# Editing a nanobody against a Mur ligase domain-containing protein

Our target is a Mur ligase domain-containing protein from Bacteroidota: MELGKINRVFFVGIGGIGMSALARYFAKRGQVVCGYDKTRTKLTEALEQEGILITYLDESSALPCAFLDHHEDTLIVYTPAIPKDSKILNHFRDKGFSLKKTFRSFRHH

Our starting nanobody, numbered sequentially rather than by an antibody scheme, is: DVQLVESGGGLVQPGGSLRLSCAASESIFSINLMAWYRQGPGEQRELVAVIRKSGLPLYADSVKGRFTISRDNAKNMVYLLMSNLRPEDTAVYYCNRQVSGPWGQGTQVTVSS

Every structure here is computed rather than measured, so take each effect on binding as a prediction.

1. We begin with p.Arg52Gly in the nanobody's CDR2, and predicted binding is greatly reduced. In the parent sequence, our best design so far, Arg52 lies against Asn7 in a target loop and hydrogen-bonds to it. Glycine has no side chain to do either, which probably explains the loss, although the mutant cannot be placed reliably on the target. We keep the arginine.

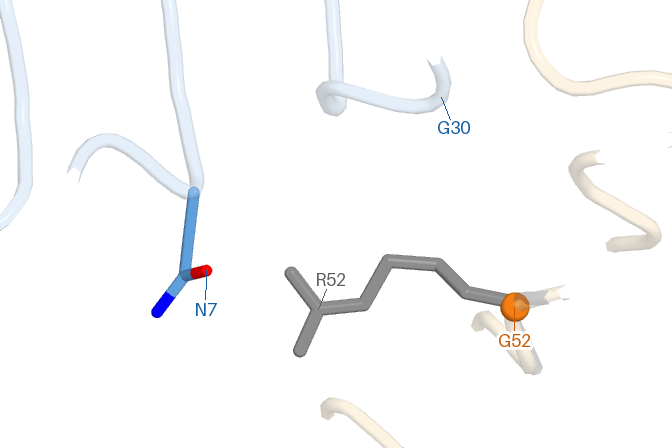
The p.Arg52Gly edit is overlaid on the parent's pose near target Asn7 and Gly30, with the old residue in gray, the new one in orange and the target's residues in blue. Dashes in these pictures mark polar contacts in a single prediction; the text counts only contacts that most of the models share.

2. Next comes p.Leu33Thr in CDR1, and the modelled interaction gets weaker. The binder's Leu33 rests on target Gly30 and Val32, where a loop runs into a strand. Threonine is shorter and more polar, so it may cover this nonpolar patch less well. Its own contacts are uncertain, and leucine stays.

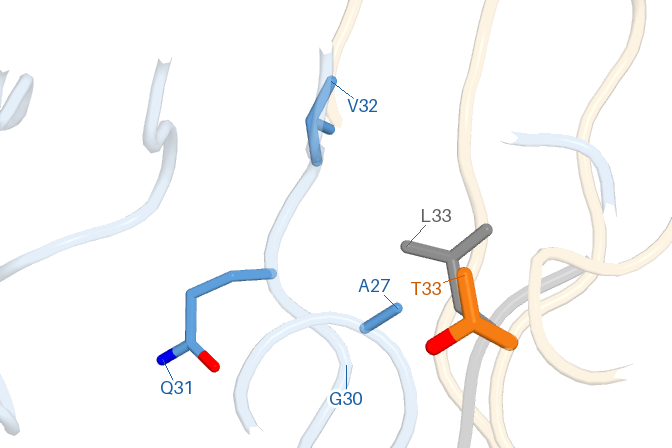
Here we see p.Leu33Thr beside target Ala27, Gly30, Gln31 and Val32.

3. Over in CDR3, p.Gln98Phe brings a large predicted loss. The binder's Gln98 hydrogen-bonds to the backbone of target Gln31 and Val33 and lies against Val32 and Val33. An amide suits exposed backbone because it can both donate and accept hydrogen bonds. A phenyl ring offers no such pairing, which may be why no convincing complex emerges.

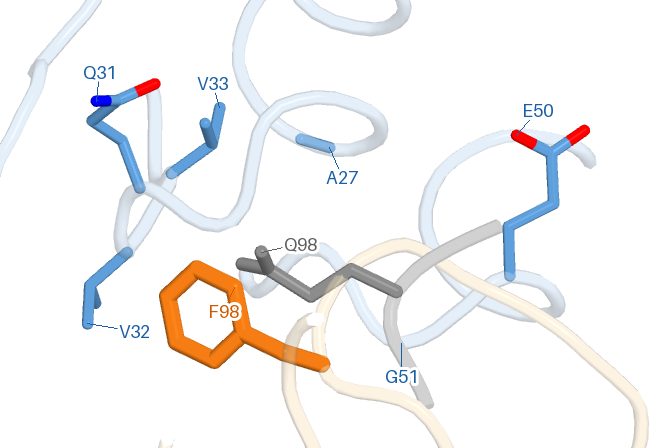
The p.Gln98Phe edit is laid onto the parent's pose near target Gln31, Val32 and Val33.

4. Back in CDR1, p.Leu33His is predicted to be harmful. We trade leucine's contact with target Gly30 and Val32 for an uncertain placement. Histidine and threonine differ in shape, but both are more polar than leucine, so we can infer that this spot prefers a hydrocarbon side chain.

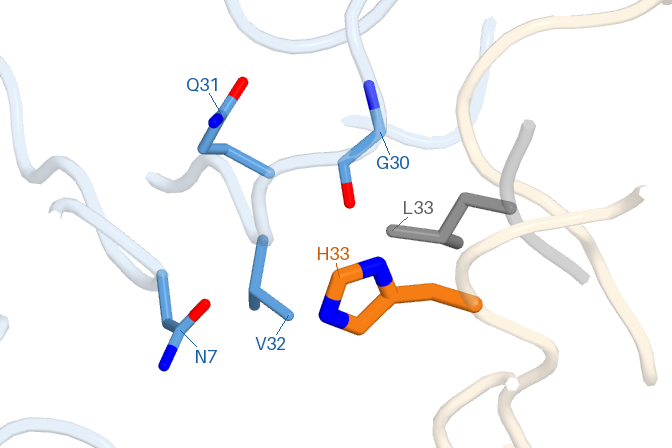
This view shows p.Leu33His with target Asn7, Gly30, Gln31 and Val32.

5. With p.Leu58Ile in CDR2, predicted binding is improved. The binder's Leu58 only grazes target Asn7, Arg8 and Val32, whereas isoleucine settles against Arg8, on a strand. The two side chains are the same size, but isoleucine branches nearer the backbone, and that shape may fit better against the arginine's long side chain. Ile58 joins the parent sequence.

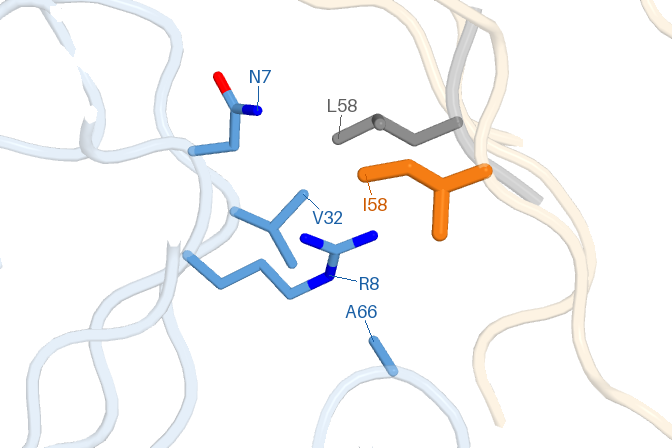
The p.Leu58Ile edit appears among target Asn7, Arg8, Val32 and Ala66.

6. Now take p.Arg52Thr, which is far inferior by the score. In the updated parent sequence, Arg52 still hydrogen-bonds to target Asn7. Threonine has a hydroxyl that could make such a bond, but it probably lacks the reach. The model offers no dependable arrangement in which to check this.

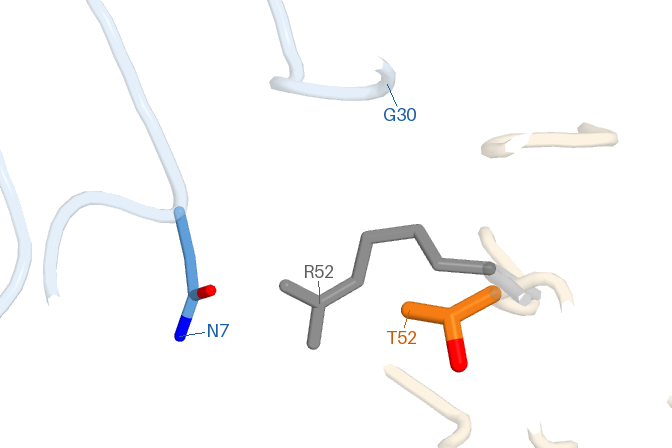
Superimposed on the parent's pose, p.Arg52Thr is shown with target Asn7 and Gly30.

7. This mutant combines p.Leu33Val, p.Ile58Leu and p.Val99Gly, and the modelled interaction gets much weaker. In the parent sequence, Leu33 covers target Gly30 and Val32, and Ile58 meets target Arg8. The binder's Val99, in CDR3, leans on target Lys28 and shares a backbone-to-backbone hydrogen bond with target Glu50. The edits shorten one side chain, undo our earlier gain and remove another side chain altogether. Lost packing is a plausible cause, but the mutant's position is unresolved and we cannot divide the blame.

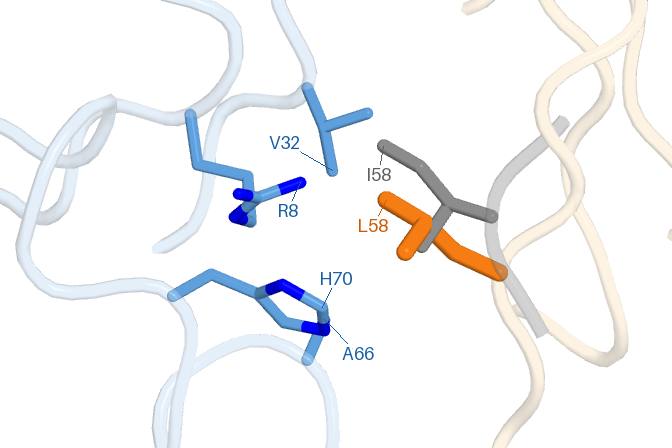
The p.Ile58Leu edit is drawn with target Arg8, Val32, Ala66 and His70.

8. Changing CDR3 with p.Gln98Phe, p.Val99Leu and p.Gly101Asn gives a large predicted loss. In the parent sequence, Gln98 touches target Ala27 and bonds to the backbone of target Gln31 and Val33. The binder's Val99 engages target Lys28 and Glu50, while its Gly101 just brushes target Gln49 and Glu50. The mutant has no well-defined fit. Phe98 was very damaging alone and could suffice here, so we learn little about the other two edits.

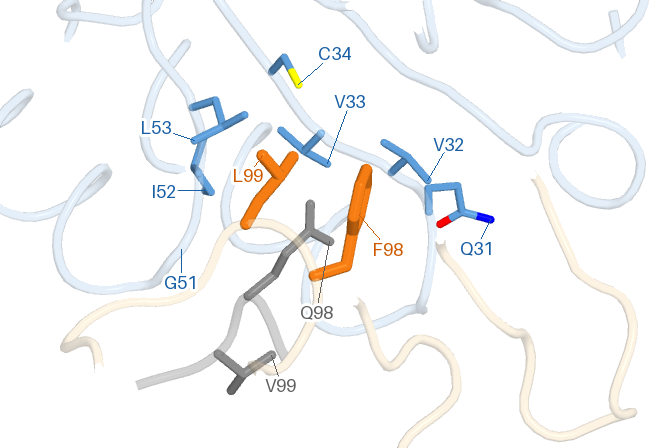
The p.Gln98Phe and p.Val99Leu edits are overlaid on the parent's pose near target Gln31 to Cys34 and Gly51 to Leu53.

9. Here p.Val50Phe, p.Arg52Tyr and p.Ile58Tyr put three aromatic rings into CDR2, and predicted binding is sharply reduced. The original side chains contact target Val32, Asn7 and Arg8, respectively. The rings may crowd this surface, or losing the binder's arginine may be enough. With three simultaneous edits and no trustworthy complex, we cannot tell.

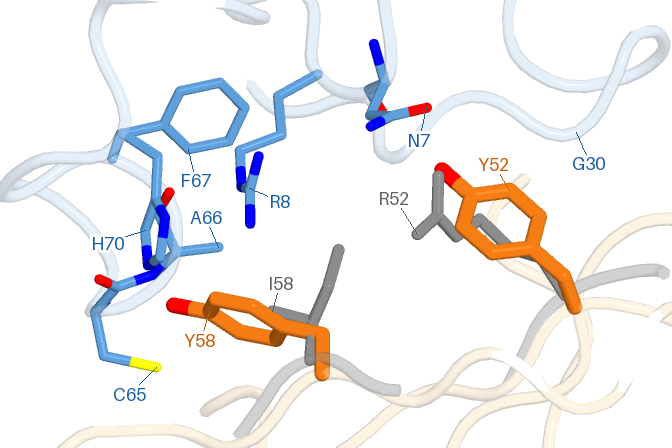
Set on the parent's pose, p.Arg52Tyr and p.Ile58Tyr appear with target residues including Asn7, Arg8, Gly30 and Ala66.

10. Turning to p.Asn32Met in CDR1, we find predicted binding essentially unchanged. The binder's Asn32 sits against target Arg29, at the end of a helix, and hydrogen-bonds to the backbone of target Lys28. Methionine keeps the packing and drops the bond, which suggests that the bond is dispensable or that packing makes up for it. The parent sequence stays as it is.

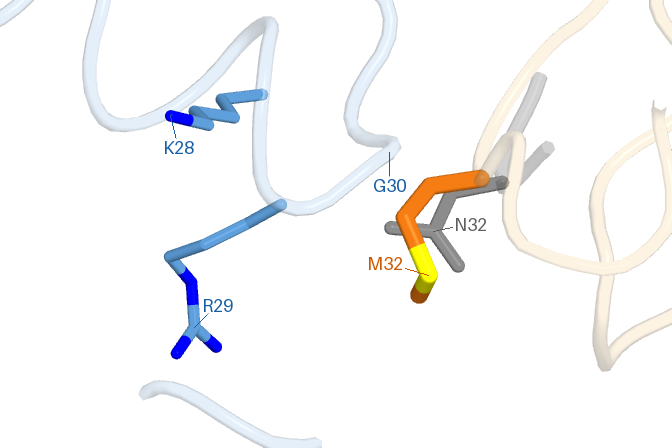
We see p.Asn32Met next to target Lys28, Arg29 and Gly30.

11. On its own, p.Val99Gly is predicted to be very harmful, so this edit could account for the result of mutant 7. Valine contacts target Lys28 and pairs its backbone with that of target Glu50. Glycine could in principle keep that hydrogen bond, yet the mutant finds no clear placement. The valine side chain probably supplies packing and also steadies CDR3 for the backbone pairing.

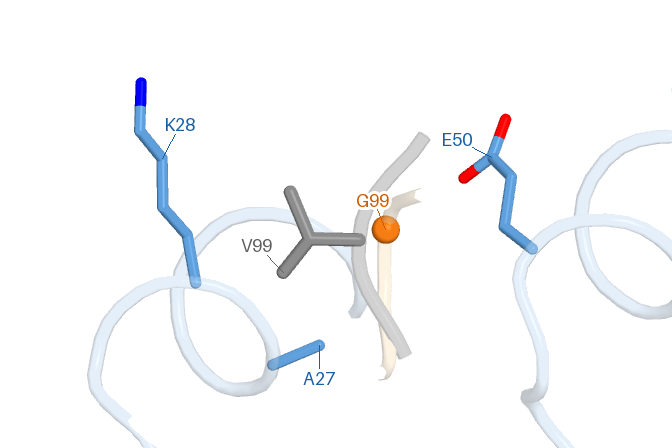
This close-up shows p.Val99Gly with target Ala27, Lys28 and Glu50.

12. When we make p.Arg52Tyr alone, the modelled interaction gets far weaker. The parent's hydrogen bond to target Asn7 gives way to a complex too uncertain to interpret. Tyrosine is large and can form hydrogen bonds, so those properties seem insufficient without arginine's flexible reach or charged tip. This edit could likewise explain mutant 9.

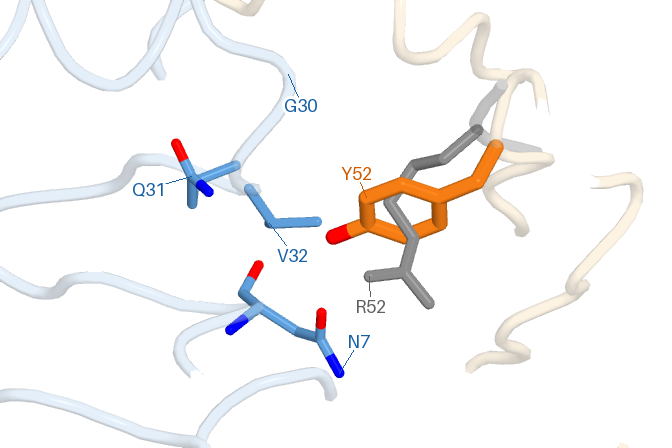
The p.Arg52Tyr edit is placed on the parent's pose beside target Asn7, Gly30, Gln31 and Val32.

13. Together, p.Asn32Met, p.Leu56Tyr and p.Pro57Thr yield a predicted gain. The binder's Met32 again keeps contact with target Arg29 and gives up the bond to target Lys28. In CDR2, Leu56 has no consistent partner, but Tyr56 lies against target Asn7 and hydrogen-bonds to both Asn7 and Asp73, linking two target loops. Binder position 57 makes no lasting contact before or after, while the binder's Arg52 gains a bond to the backbone of target Gly30. Tyrosine's ring and hydroxyl offer the likeliest explanation, but that edit is not isolated, and removing the proline could also reshape CDR2. All three edits enter the parent sequence.

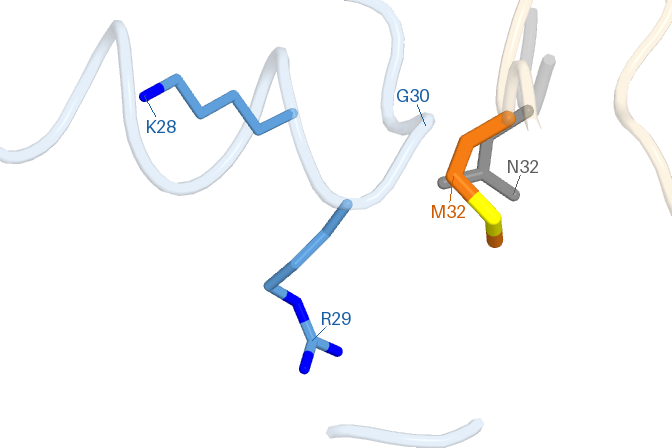
The p.Asn32Met edit of this mutant is shown with target Lys28, Arg29 and Gly30.

14. In CDR1, p.Met32Pro is superior by the score. Methionine touches target Arg29, whereas proline fits against both Arg29 and Gly30. The binder's Arg52 also adds a hydrogen bond to the backbone of target Arg29. The compact, rigid ring may hold CDR1 in a shape that suits the end of this target helix. We carry Pro32 forward.

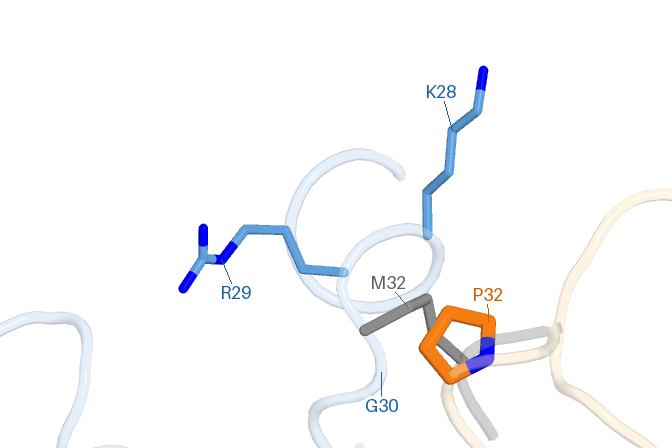
Here p.Met32Pro is drawn alongside target Lys28, Arg29 and Gly30.

15. With p.Arg52Asn, predicted binding is greatly reduced. By now the binder's Arg52 hydrogen-bonds to target Asn7 and to the backbone of target Arg29 and Gly30, and it also rests on Gly30. Asparagine scarcely reaches Asn7, and a new contact between binder Leu33 and target Gln31 does not compensate. As with glycine, threonine and tyrosine, the likely deficit is a long, flexible side chain with several hydrogen-bond donors.

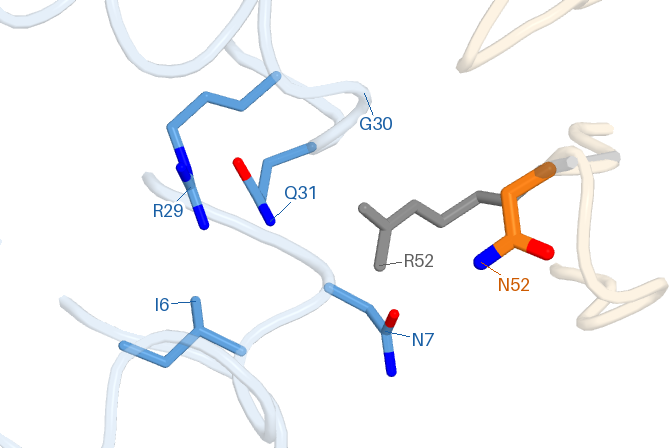
The p.Arg52Asn edit appears with target Ile6, Asn7, Arg29, Gly30 and Gln31.

16. In CDR3, p.Gln98Arg produces a large predicted loss. Glutamine fits against target Ala27 and bonds to the backbone of target Gln31 and Val33, while the mutant cannot be positioned with confidence. Arginine is longer and charged, and its side chain donates hydrogen bonds without accepting them. Taken with phenylalanine, this suggests a site suited to the size and bonding pattern of glutamine.

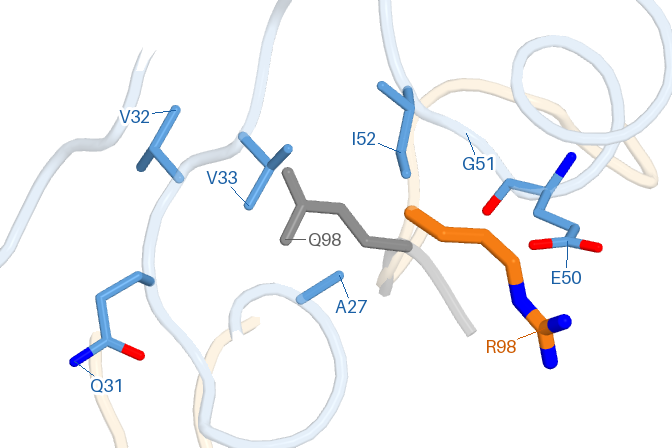
Overlaid on the parent's pose, p.Gln98Arg is shown with target residues including Ala27, Gln31, Val32 and Val33.

Our best design overall is mutant 14, which differs from the start by p.Asn32Pro, p.Leu56Tyr, p.Pro57Thr and p.Leu58Ile. Its predicted binding is greatly improved over the starting nanobody's, and its interface is modelled with moderate confidence.

Its sequence is: DVQLVESGGGLVQPGGSLRLSCAASESIFSIPLMAWYRQGPGEQRELVAVIRKSGYTIYADSVKGRFTISRDNAKNMVYLLMSNLRPEDTAVYYCNRQVSGPWGQGTQVTVSS

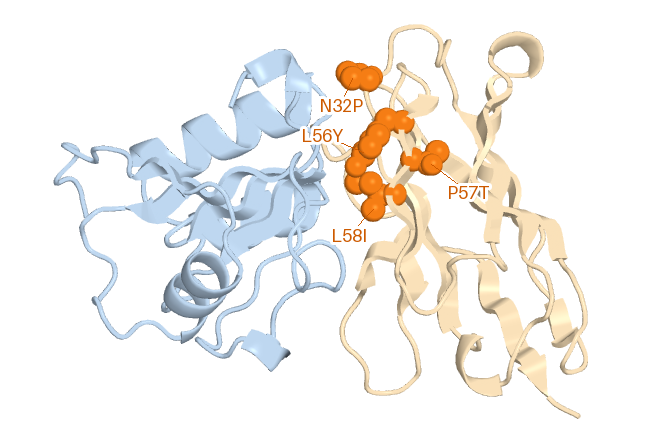
The whole final complex shows the target in pale blue and the binder in pale orange, with the side chains that differ from the start as orange spheres.

So what does this target want from a binder? The predictions favor three anchors on the nanobody, all of which engage target backbone. Arg52 reaches target Asn7, Arg29 and Gly30 with its long side chain, Gln98 offers a neutral amide to target Gln31 and Val33, and Val99 combines packing against target Lys28 with a backbone bond to target Glu50.

Around these anchors, the predictions favor aliphatic side chains, with binder Leu33 over target Gly30 and Val32 and binder Ile58 against target Arg8 and Val32. They also favor a compact proline at binder position 32. The binder's Tyr56, which arrives together with Thr57, ends up lying on target Asn7 and hydrogen-bonding to target Arg8 and Asp73. Binder Val50 and the framework residues Tyr37, Arg45 and Trp103 make contacts too, and binder Asp61 sits near the like-charged target Asp69, but no mutant isolates their effects.

The predictions argue against replacing the binder's Arg52, putting polar residues at its position 33, bulkier ones at 98 or glycine at 99. They favor keeping the anchors and refining the fit of CDR1 and CDR2 around them.